Target, the sulfurtransferase TusD from Sodalis glossinidius: MSLDYCLMVTGPAYGNQRASSALQFARALLECGHRLGTVFFYQDGVHNANRLSAPAGDEVDLVRAWHELAQQHQVALHVCAAAALRRGVTDALQASLLKRSGENLQPGFELSGLGSLVQAALGCDRFIQF

Starting nanobody, numbered sequentially along the chain: QVQLQESGGGLVQPGGSLRLSCAASGYTPDFFFMNWVRQAPGEGREWVSGIIVAEGGTYYADSVKGRFTIARDNVKNTLYLLMDSLKSDDTAVYYCARVLSIVNPRLPSTYWGQGTQVTVSS

Structure prediction before any mutation:
């Protein structure tokens, strides 16, 4: 039976295994024939969307990997705007409004509110937190 | 398994008030979201209000802001919806829905109650 999934990622791209586990889970559920509509990045998970991250040479580039997953499978990548701005992750619009010198949101990610997270979670069959 | 049971619905005149309750019984795992959702006759489900448990933040649909208040009692494991200034458009079956924070892809992440009818008419 094909199910609709929504994932929430609270762990950063680097420093622990939560985000990498979420990416592996996302790949596995898609390989099993399920659907992944949304991955929502919350709390420290917003760092997964920072295109200025520079992984060590032997580390997976998770920021790029999330972008590639979204392109391949049409997955919405939503980033909690409040959590992102508190942590220095922003798009061009918010950077301009806050009078910051630049943007660092990885292409393919979108800032959104917690209302979007609630709607995605209620609209899917499985909501999994990492 | 957690089971959810709503109560407190009824018939009320416009401008009136009601207090809905949603009691959880059985094993109560960690929830991420606790919500009220309503469905009017012939309509789809409409999200009304919710709580993000870890942060205690409360959220409301624009249609109910300022009139409805969501609250929880952790000791009684009960979610409440205080509804004031009720309008005929608030007529619906009200469901509580709780979203789990567990990682188990073989089980549903959202649990629903059976609903309680709210009818606002003169």
């Amino acid at each position: 039976m094909s199910l609709d999934y929504c994932l929430m990622v609270t762990g950063p791209a680097y420093g622990n295994q939560r985000a990498s586990s979420a990416l592996q889970f996302a790949r596995a559920l898609l390989e099993c024939g399920h659907r992944l509509g949304t991955v929502f990045f919350y709390q420290d998970g917003v760092h997964n969307a920072n295109r200025l991250s520079a992984p060590a040479g032997d580390e997976v580039d998770l920021v790029r990997a999330w972008h590639e997953l979204a392109q391949q499978h049409q997955v919405a990548l939503h980033v909690c705007a409040a959590a992102a701005l508190r942590r220095g992750v922003t798009d061009a619009l918010q950077a301009s409004l806050l009078k910051r010198s630049g943007e660092n949101l990885q292409p393919g990610f979108e800032l959104s509110g917690l209302g979007s997270l609630v709607q995605a979670a209620l609209g899917c069959d499985r909501f999994i937190q990492f | 398994q957690v089971q959810l049971q709503e109560s407190g619905g009824g018939l009320v005149q416009p401008g009136g008030s009601l207090r809905l309750s949603c009691a959880a019984s059985g094993y109560t795992p960690d929830f991420f979201f606790m919500n009220w959702v309503r469905q009017a006759p012939g309509e789809g489900r409409e999200w009304v209000s919710g709580i993000i448990v870890a942060e205690g933040g409360t959220y409301y649909a624009d249609s109910v802001k300022g009139r409805f208040t969501i609250a929880r009692d952790n000791v009684k494991n009960t979610l409440y919806l205080l509804m004031d200034s009720l309008k005929s458009d608030d007529t619906a079956v009200y469901y509580c829905a709780r979203v789990l924070s567990i990682v188990n892809p073989r089980l549903p992440s959202t649990y629903w109650g059976q609903g309680t009818q709210v009818t606002v008419s003169s």

All structures and binding effects described here were computed, not measured.

## Variant 1: P108W/T110L

By the model's reckoning, P108W/T110L bound about as well as the starting sequence, which remained the parent. In CDR3, Pro108 had only grazed target Asp125 and Arg126, and Thr110 target Ala121 and Leu122. Neither replacement could be placed reliably.

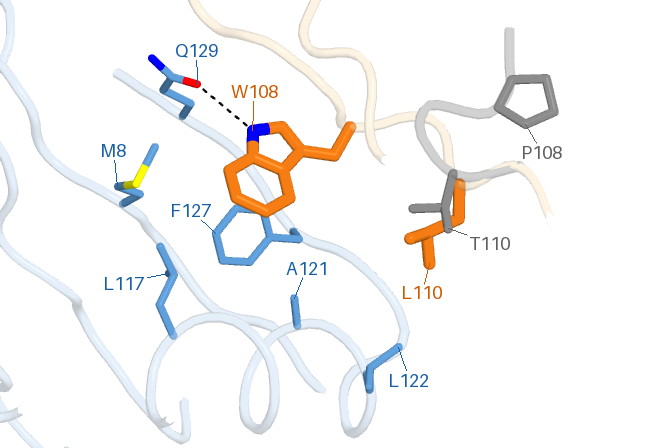
P108W/T110L near target Leu117, Ala121, Leu122 and Phe127, with the old binder laid onto the new pose, old side chains gray, new ones orange and target residues blue. The close-ups each come from a single predicted structure, whose polar contacts are dashed; the description keeps to bonds found in a majority of the models.

## Variant 2: P108Q

The P108Q variant, built from the parent sequence, was predicted to be neither stronger nor weaker and was set aside. The glutamine's position was uncertain, but the proline had offered little contact to lose.

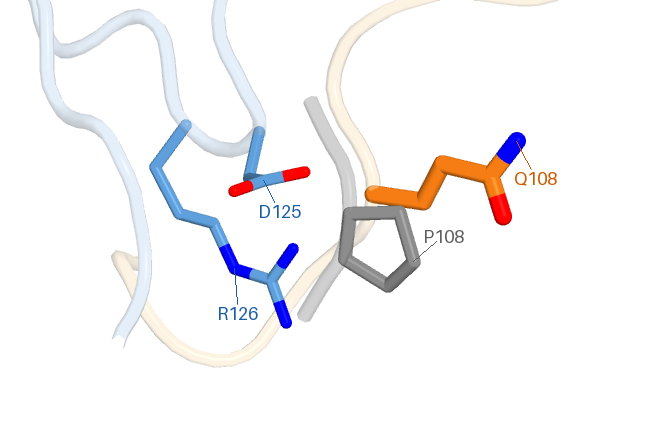
P108Q beside target Asp125 and Arg126.

## Variant 3: L100Q

With L100Q, the binder was expected to bind more tightly, and this became the parent sequence. Leucine and glutamine alike only brushed target Phe127 from CDR3, so the benefit was probably indirect. Binder Phe31 gained packing on target Met8 and Gln129, and binder Ile102 on Arg126, while binder Phe32 left Met8 and Phe127.

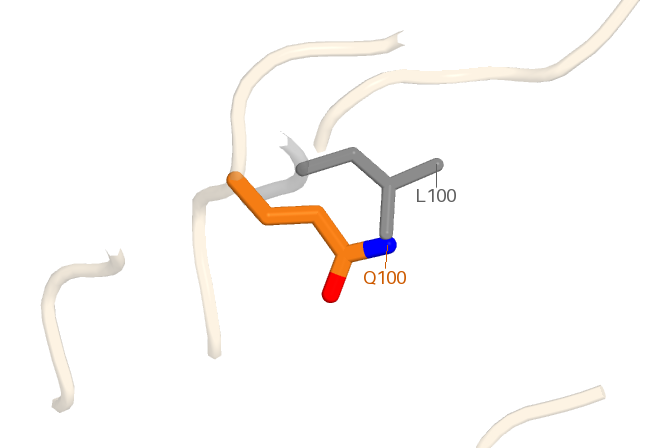
L100Q, with no target residue near enough to draw.

## Variant 4: I102V

Applied to the parent sequence, I102V was predicted to be neutral and was not kept. Valine lost packing on target Arg126 but preserved this CDR3 position's contact with Ile128 and its backbone hydrogen bond to Phe127. Isoleucine's extra carbon appeared dispensable.

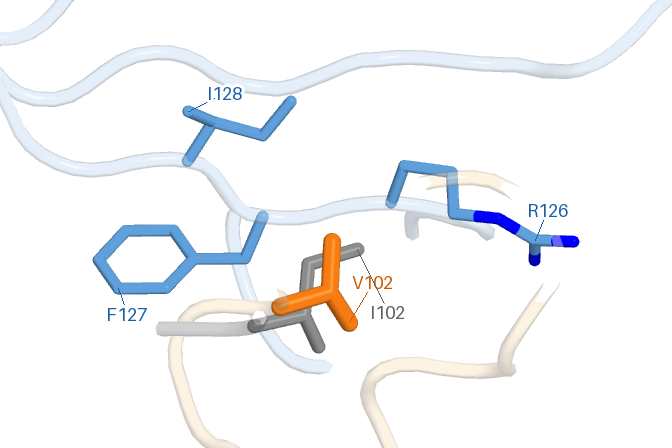
I102V against target Arg126, Phe127 and Ile128.

## Variant 5: F31L/T110L

The model rated F31L/T110L a weaker binder than the parent sequence, and it was dropped. Phe31 in CDR1 had rested on target Met8 and Gln129, whereas binder Thr110 made only glancing contact. Losing the ring may have mattered, but neither leucine had a dependable pose and their effects were not separated.

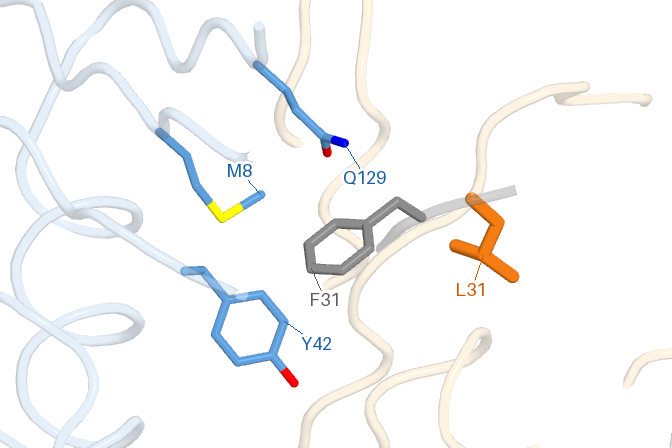
F31L near target Met8, Tyr42 and Gln129.

## Variant 6: I102Q

Made from the same parent sequence, I102Q came out weaker in the prediction and was rejected. Glutamine retained the backbone bond to target Phe127 but lost packing on Arg126 and Ile128, and binder Phe31 left target Gln129. Since valine had been tolerated, this position seemed to prefer a branched, nonpolar side chain against Ile128.

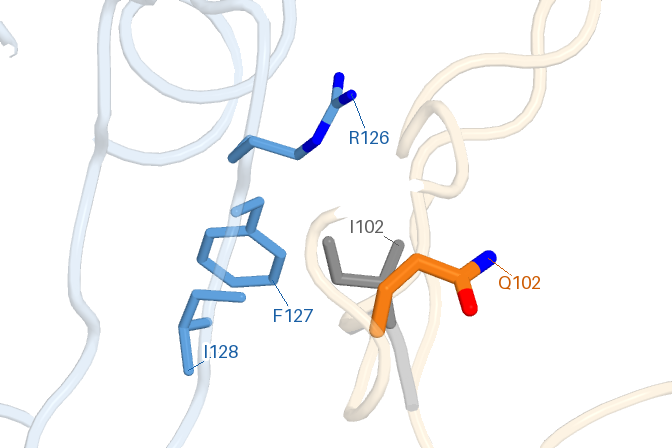
I102Q alongside target Arg126, Phe127 and Ile128.

## Variant 7: S101P/I102V/V103T

With S101P/I102V/V103T, tighter binding was expected, and all three CDR3 mutations entered the parent sequence. Ser101 had packed only on target Phe127; proline also reached Met8 and Gln129. Val102 gave up isoleucine's packing but bonded to the backbones of both Phe127 and Gln129, while Thr103 just reached Gln129. Binder Pro105 gained target Ile128, as binder Phe31 and Ser109 lost packing on Gln129 and Arg126, respectively. The rigid proline may have aligned the loop with the target strand, though this variant alone could not assign credit.

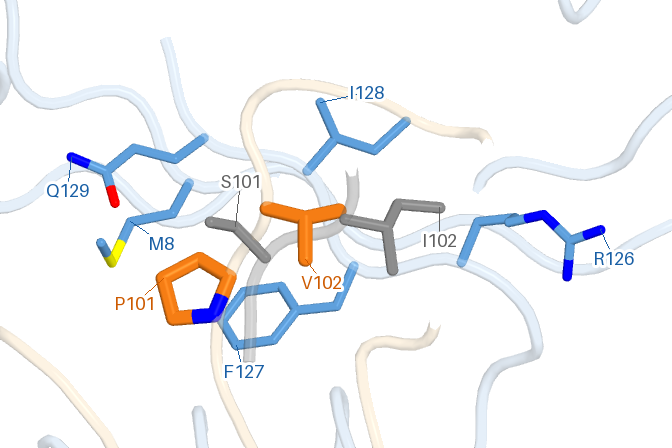
S101P/I102V with target Met8 and the strand from Arg126 to Gln129.

## Variant 8: E55D

The CDR2 mutation E55D was predicted to leave binding about unchanged and was not adopted. The shorter aspartate lost glutamate's hydrogen bond to target Tyr42 and merely skimmed Leu114, suggesting that the bond contributed little.

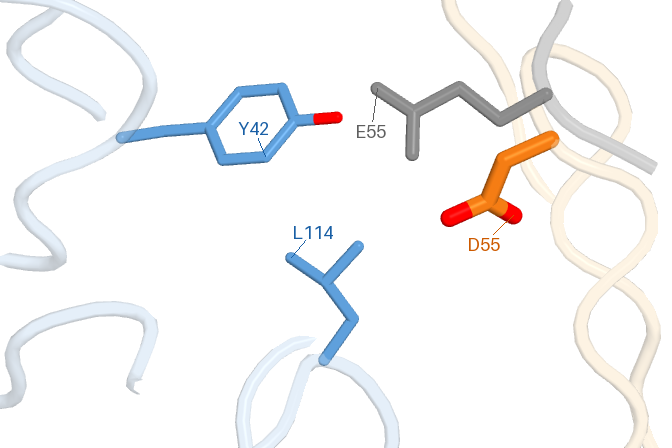
E55D near target Tyr42 and Leu114.

## Variant 9: P101S

By the model's reckoning, P101S was a far weaker binder than the parent sequence, so proline stayed. Serine held target Phe127 and hydrogen-bonded to the Gln129 backbone, but no longer packed on Met8 or Gln129. The binder's CDR1 contacts also shifted. This reversion isolated the value of Pro101, whose packing and rigidity were apparently worth more than the new bond.

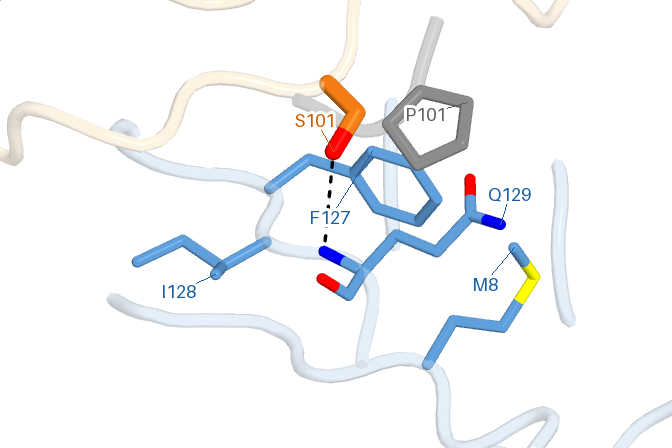
P101S facing target Met8, Phe127 and Gln129.

## Variant 10: P101A/N104D

The P101A/N104D variant was computed to be weaker than the parent sequence and was discarded. Alanine kept target Phe127 and Gln129 but missed Met8, and binder Pro105 lost Ile128. Binder residue 104 had no stable contact in either form, making the missing proline ring the likelier cause.

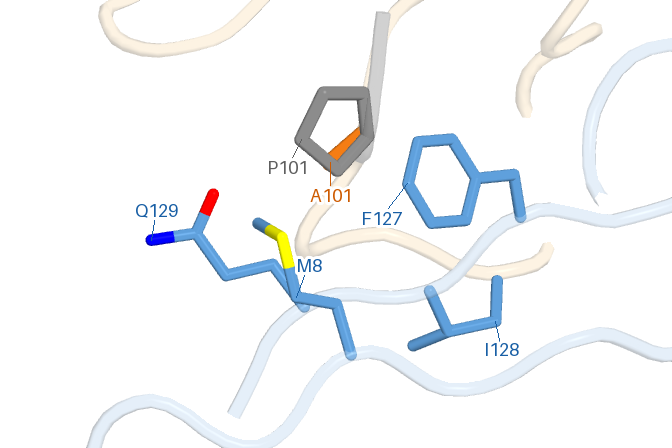
P101A facing target Met8, Phe127 and Gln129.

## Variant 11: F33A/I52V

With F33A/I52V, the binder was expected to bind slightly more tightly, and it became the parent sequence. In CDR1, Phe33 had covered target Leu117, Val118 and Phe127, of which alanine kept only Val118. In CDR2, Val52 met target Leu114 as isoleucine had. Binder Phe32 gained Met8 and Leu117, while Phe31 lost Met8 and Tyr42. Together, the smaller side chains may have let Phe32 settle in.

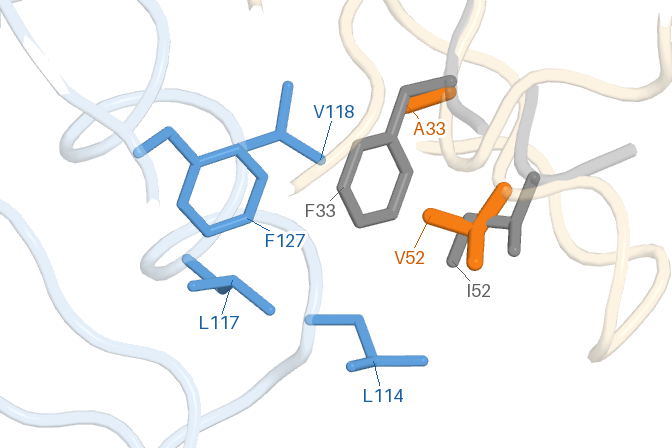
F33A/I52V with target Leu114, Leu117, Val118 and Phe127.

## Variant 12: V99M/P105L

Applied to the new parent sequence, V99M/P105L was predicted to be detrimental and was not retained. Both CDR3 side chains reached further, Met99 adding target Val118 and Ala121, and Leu105 adding target Phe25. However, binder Ser109 lost its hydrogen bond to the Phe127 backbone, and binder Ala33 lost Val118. The added bulk may have displaced the loop.

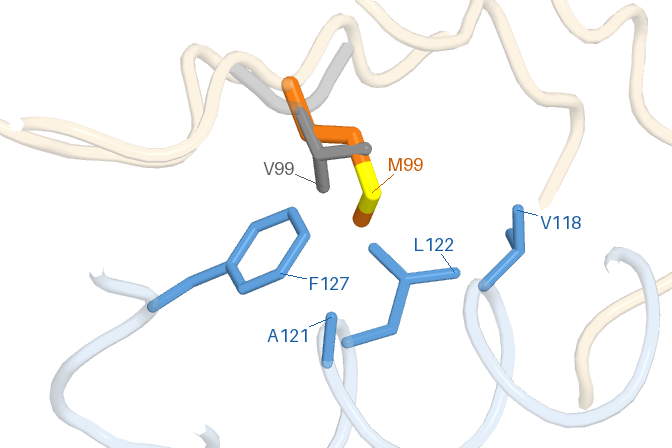
V99M among target Val118, Ala121, Leu122 and Phe127.

## Variant 13: N35L/P101T/T110I

The model judged N35L/P101T/T110I far weaker, so the parent sequence stood. Asn35 in CDR1 had lain against target Leu122, which binder Thr110 scarcely reached. None of the new residues could be located with confidence. Removing Pro101 from target Met8, Phe127 and Gln129 was a plausible cause, though the other mutations may have contributed.

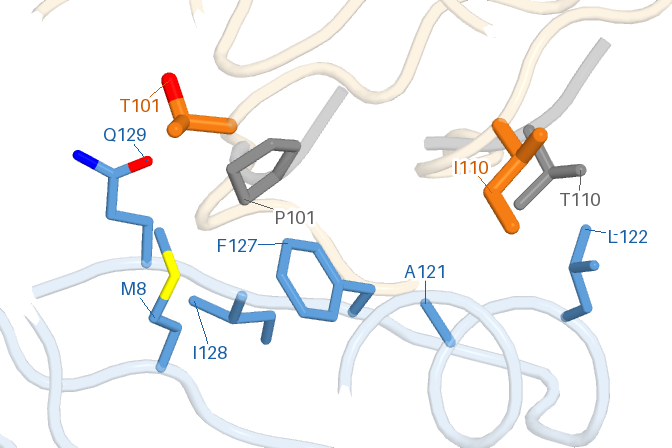
P101T/T110I with target Met8, Ala121, Leu122, Phe127 and Gln129.

## Variant 14: F32W/Y59N

Built from the parent sequence, F32W/Y59N was modelled as about its equal and was not carried forward. Trp32 kept target Met8, Leu117 and Phe127 and traded Tyr42 for Val118. In CDR2, Tyr59 had packed on target Leu114 and Gly115, whereas asparagine only grazed Gly115. Both mutations may have been tolerated, or their effects may have cancelled.

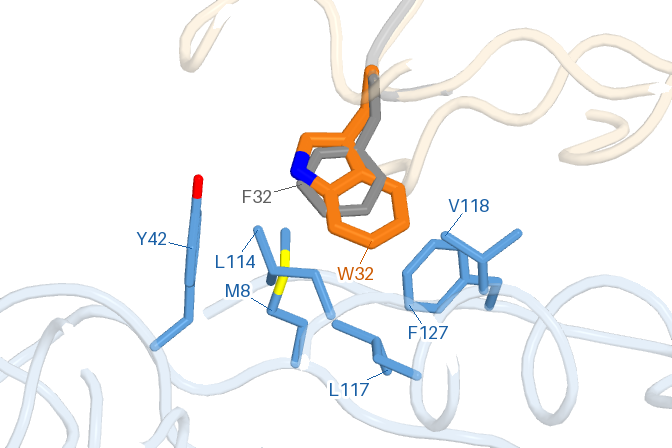
F32W among target Met8, Tyr42, Leu117, Val118 and Phe127.

## Variant 15: E55Y/P105W

With E55Y/P105W, binding was expected to be about as tight, and the parent sequence was unchanged. Tyr55 gave up the hydrogen bond and packing with target Tyr42, and Trp105 exchanged packing on target Ile128 for a backbone hydrogen bond to Arg126. As with E55D, the Tyr42 bond looked expendable.

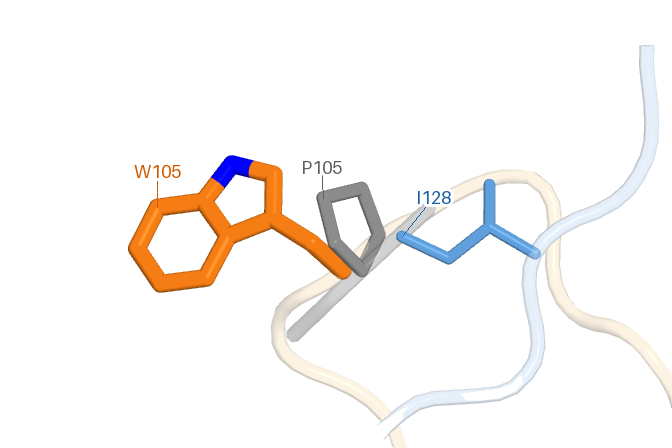
P105W beside target Ile128.

## Variant 16: F32Q/N35W

In CDR1, F32Q/N35W was predicted to be severely detrimental and was rejected. Phe32 had sat among target Met8, Tyr42, Leu117 and Phe127, and Asn35 against Leu122. Polar glutamine may have suited that hydrophobic patch poorly, or tryptophan may have crowded Leu122; the pose was too uncertain to tell.

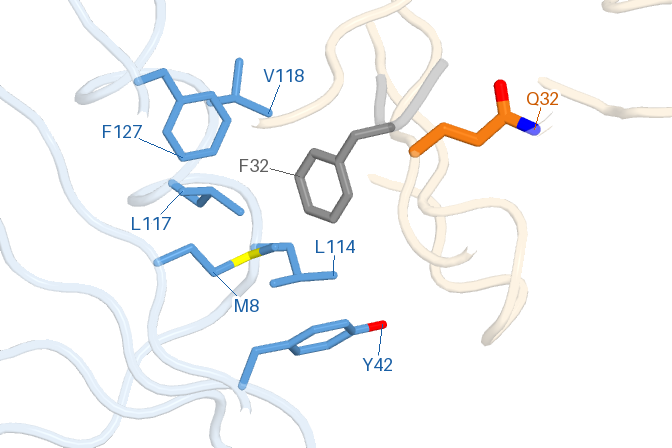
F32Q near target Met8, Tyr42, Leu117 and Phe127.

## Variant 17: F32W/P101W

By the model's estimate, F32W/P101W bound far more weakly than the parent sequence, and it was dropped. Trp32 made the same contacts as in variant 14, pointing to Trp101 as the likelier problem. That residue kept target Met8 and Gln129 but lost Phe127, and binder Val102 lost its backbone bonds to the target strand, as though the large ring had pried the loop away.

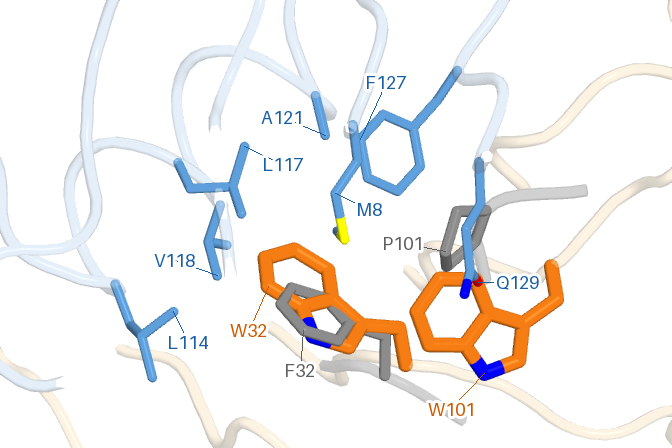
F32W/P101W with target Met8, Leu117, Val118, Phe127 and Gln129.

## Variant 18: V52L

The V52L variant was predicted to be weaker than the parent sequence and was not kept. Leucine still met target Leu114, but neighboring contacts rearranged: binder Asn35 moved from target Leu122 to Val118, binder Ala33 lost Val118, and binder Tyr59 lost Gly115. The beta-branched shape of valine and isoleucine may have fitted better.

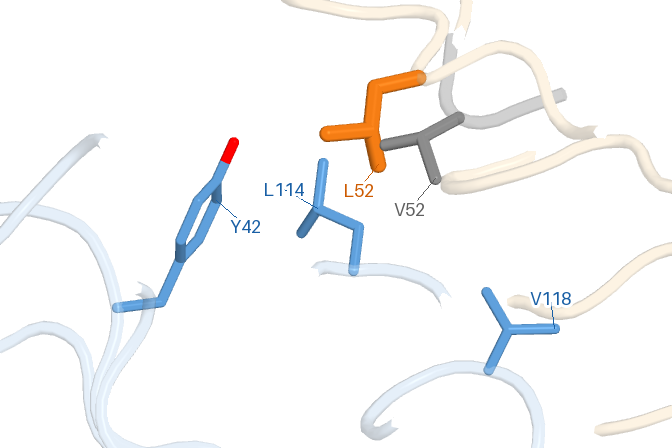
V52L near target Tyr42, Leu114 and Val118.

## Final design and target preferences

The best design, predicted to bind far better than the start, carried F33A/I52V/L100Q/S101P/I102V/V103T: QVQLQESGGGLVQPGGSLRLSCAASGYTPDFFAMNWVRQAPGEGREWVSGIVVAEGGTYYADSVKGRFTIARDNVKNTLYLLMDSLKSDDTAVYYCARVQPVTNPRLPSTYWGQGTQVTVSS

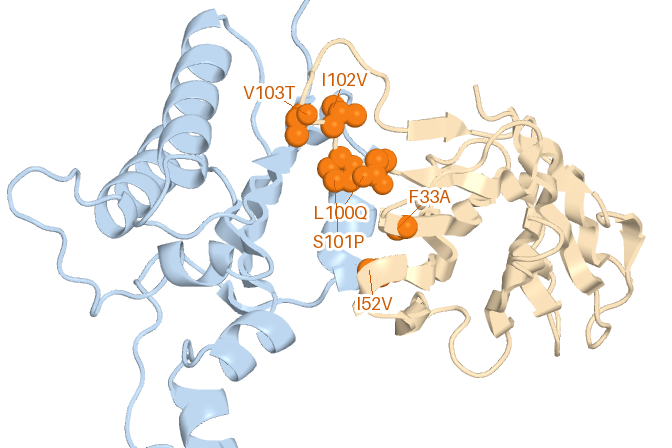
The final complex, with the target pale blue, the binder pale orange and side chains that differ from the start as orange spheres.

The final interface was modelled with moderate confidence. The predictions favored a CDR3 lying along the target strand from Phe127 to Gln129, with proline at binder position 101 against target Met8, Phe127 and Gln129, and valine or isoleucine at 102 pairing with the strand's backbone. Binder Val99 and Ser109 also met Phe127, and glutamine was preferred to leucine at 100 despite little direct contact.

On the adjoining hydrophobic surface, the predictions favored an aromatic residue at binder position 32 and, slightly, alanine at 33 combined with valine at 52, facing target Val118 and Leu114. Binder positions 55 and 108 tolerated change. The mutations to avoid were replacements of Pro101, glutamine at 102 and leucine at 52. Tested only in combinations, leucine at 31, glutamine at 32 and larger side chains at 35 or 99 were also disfavored.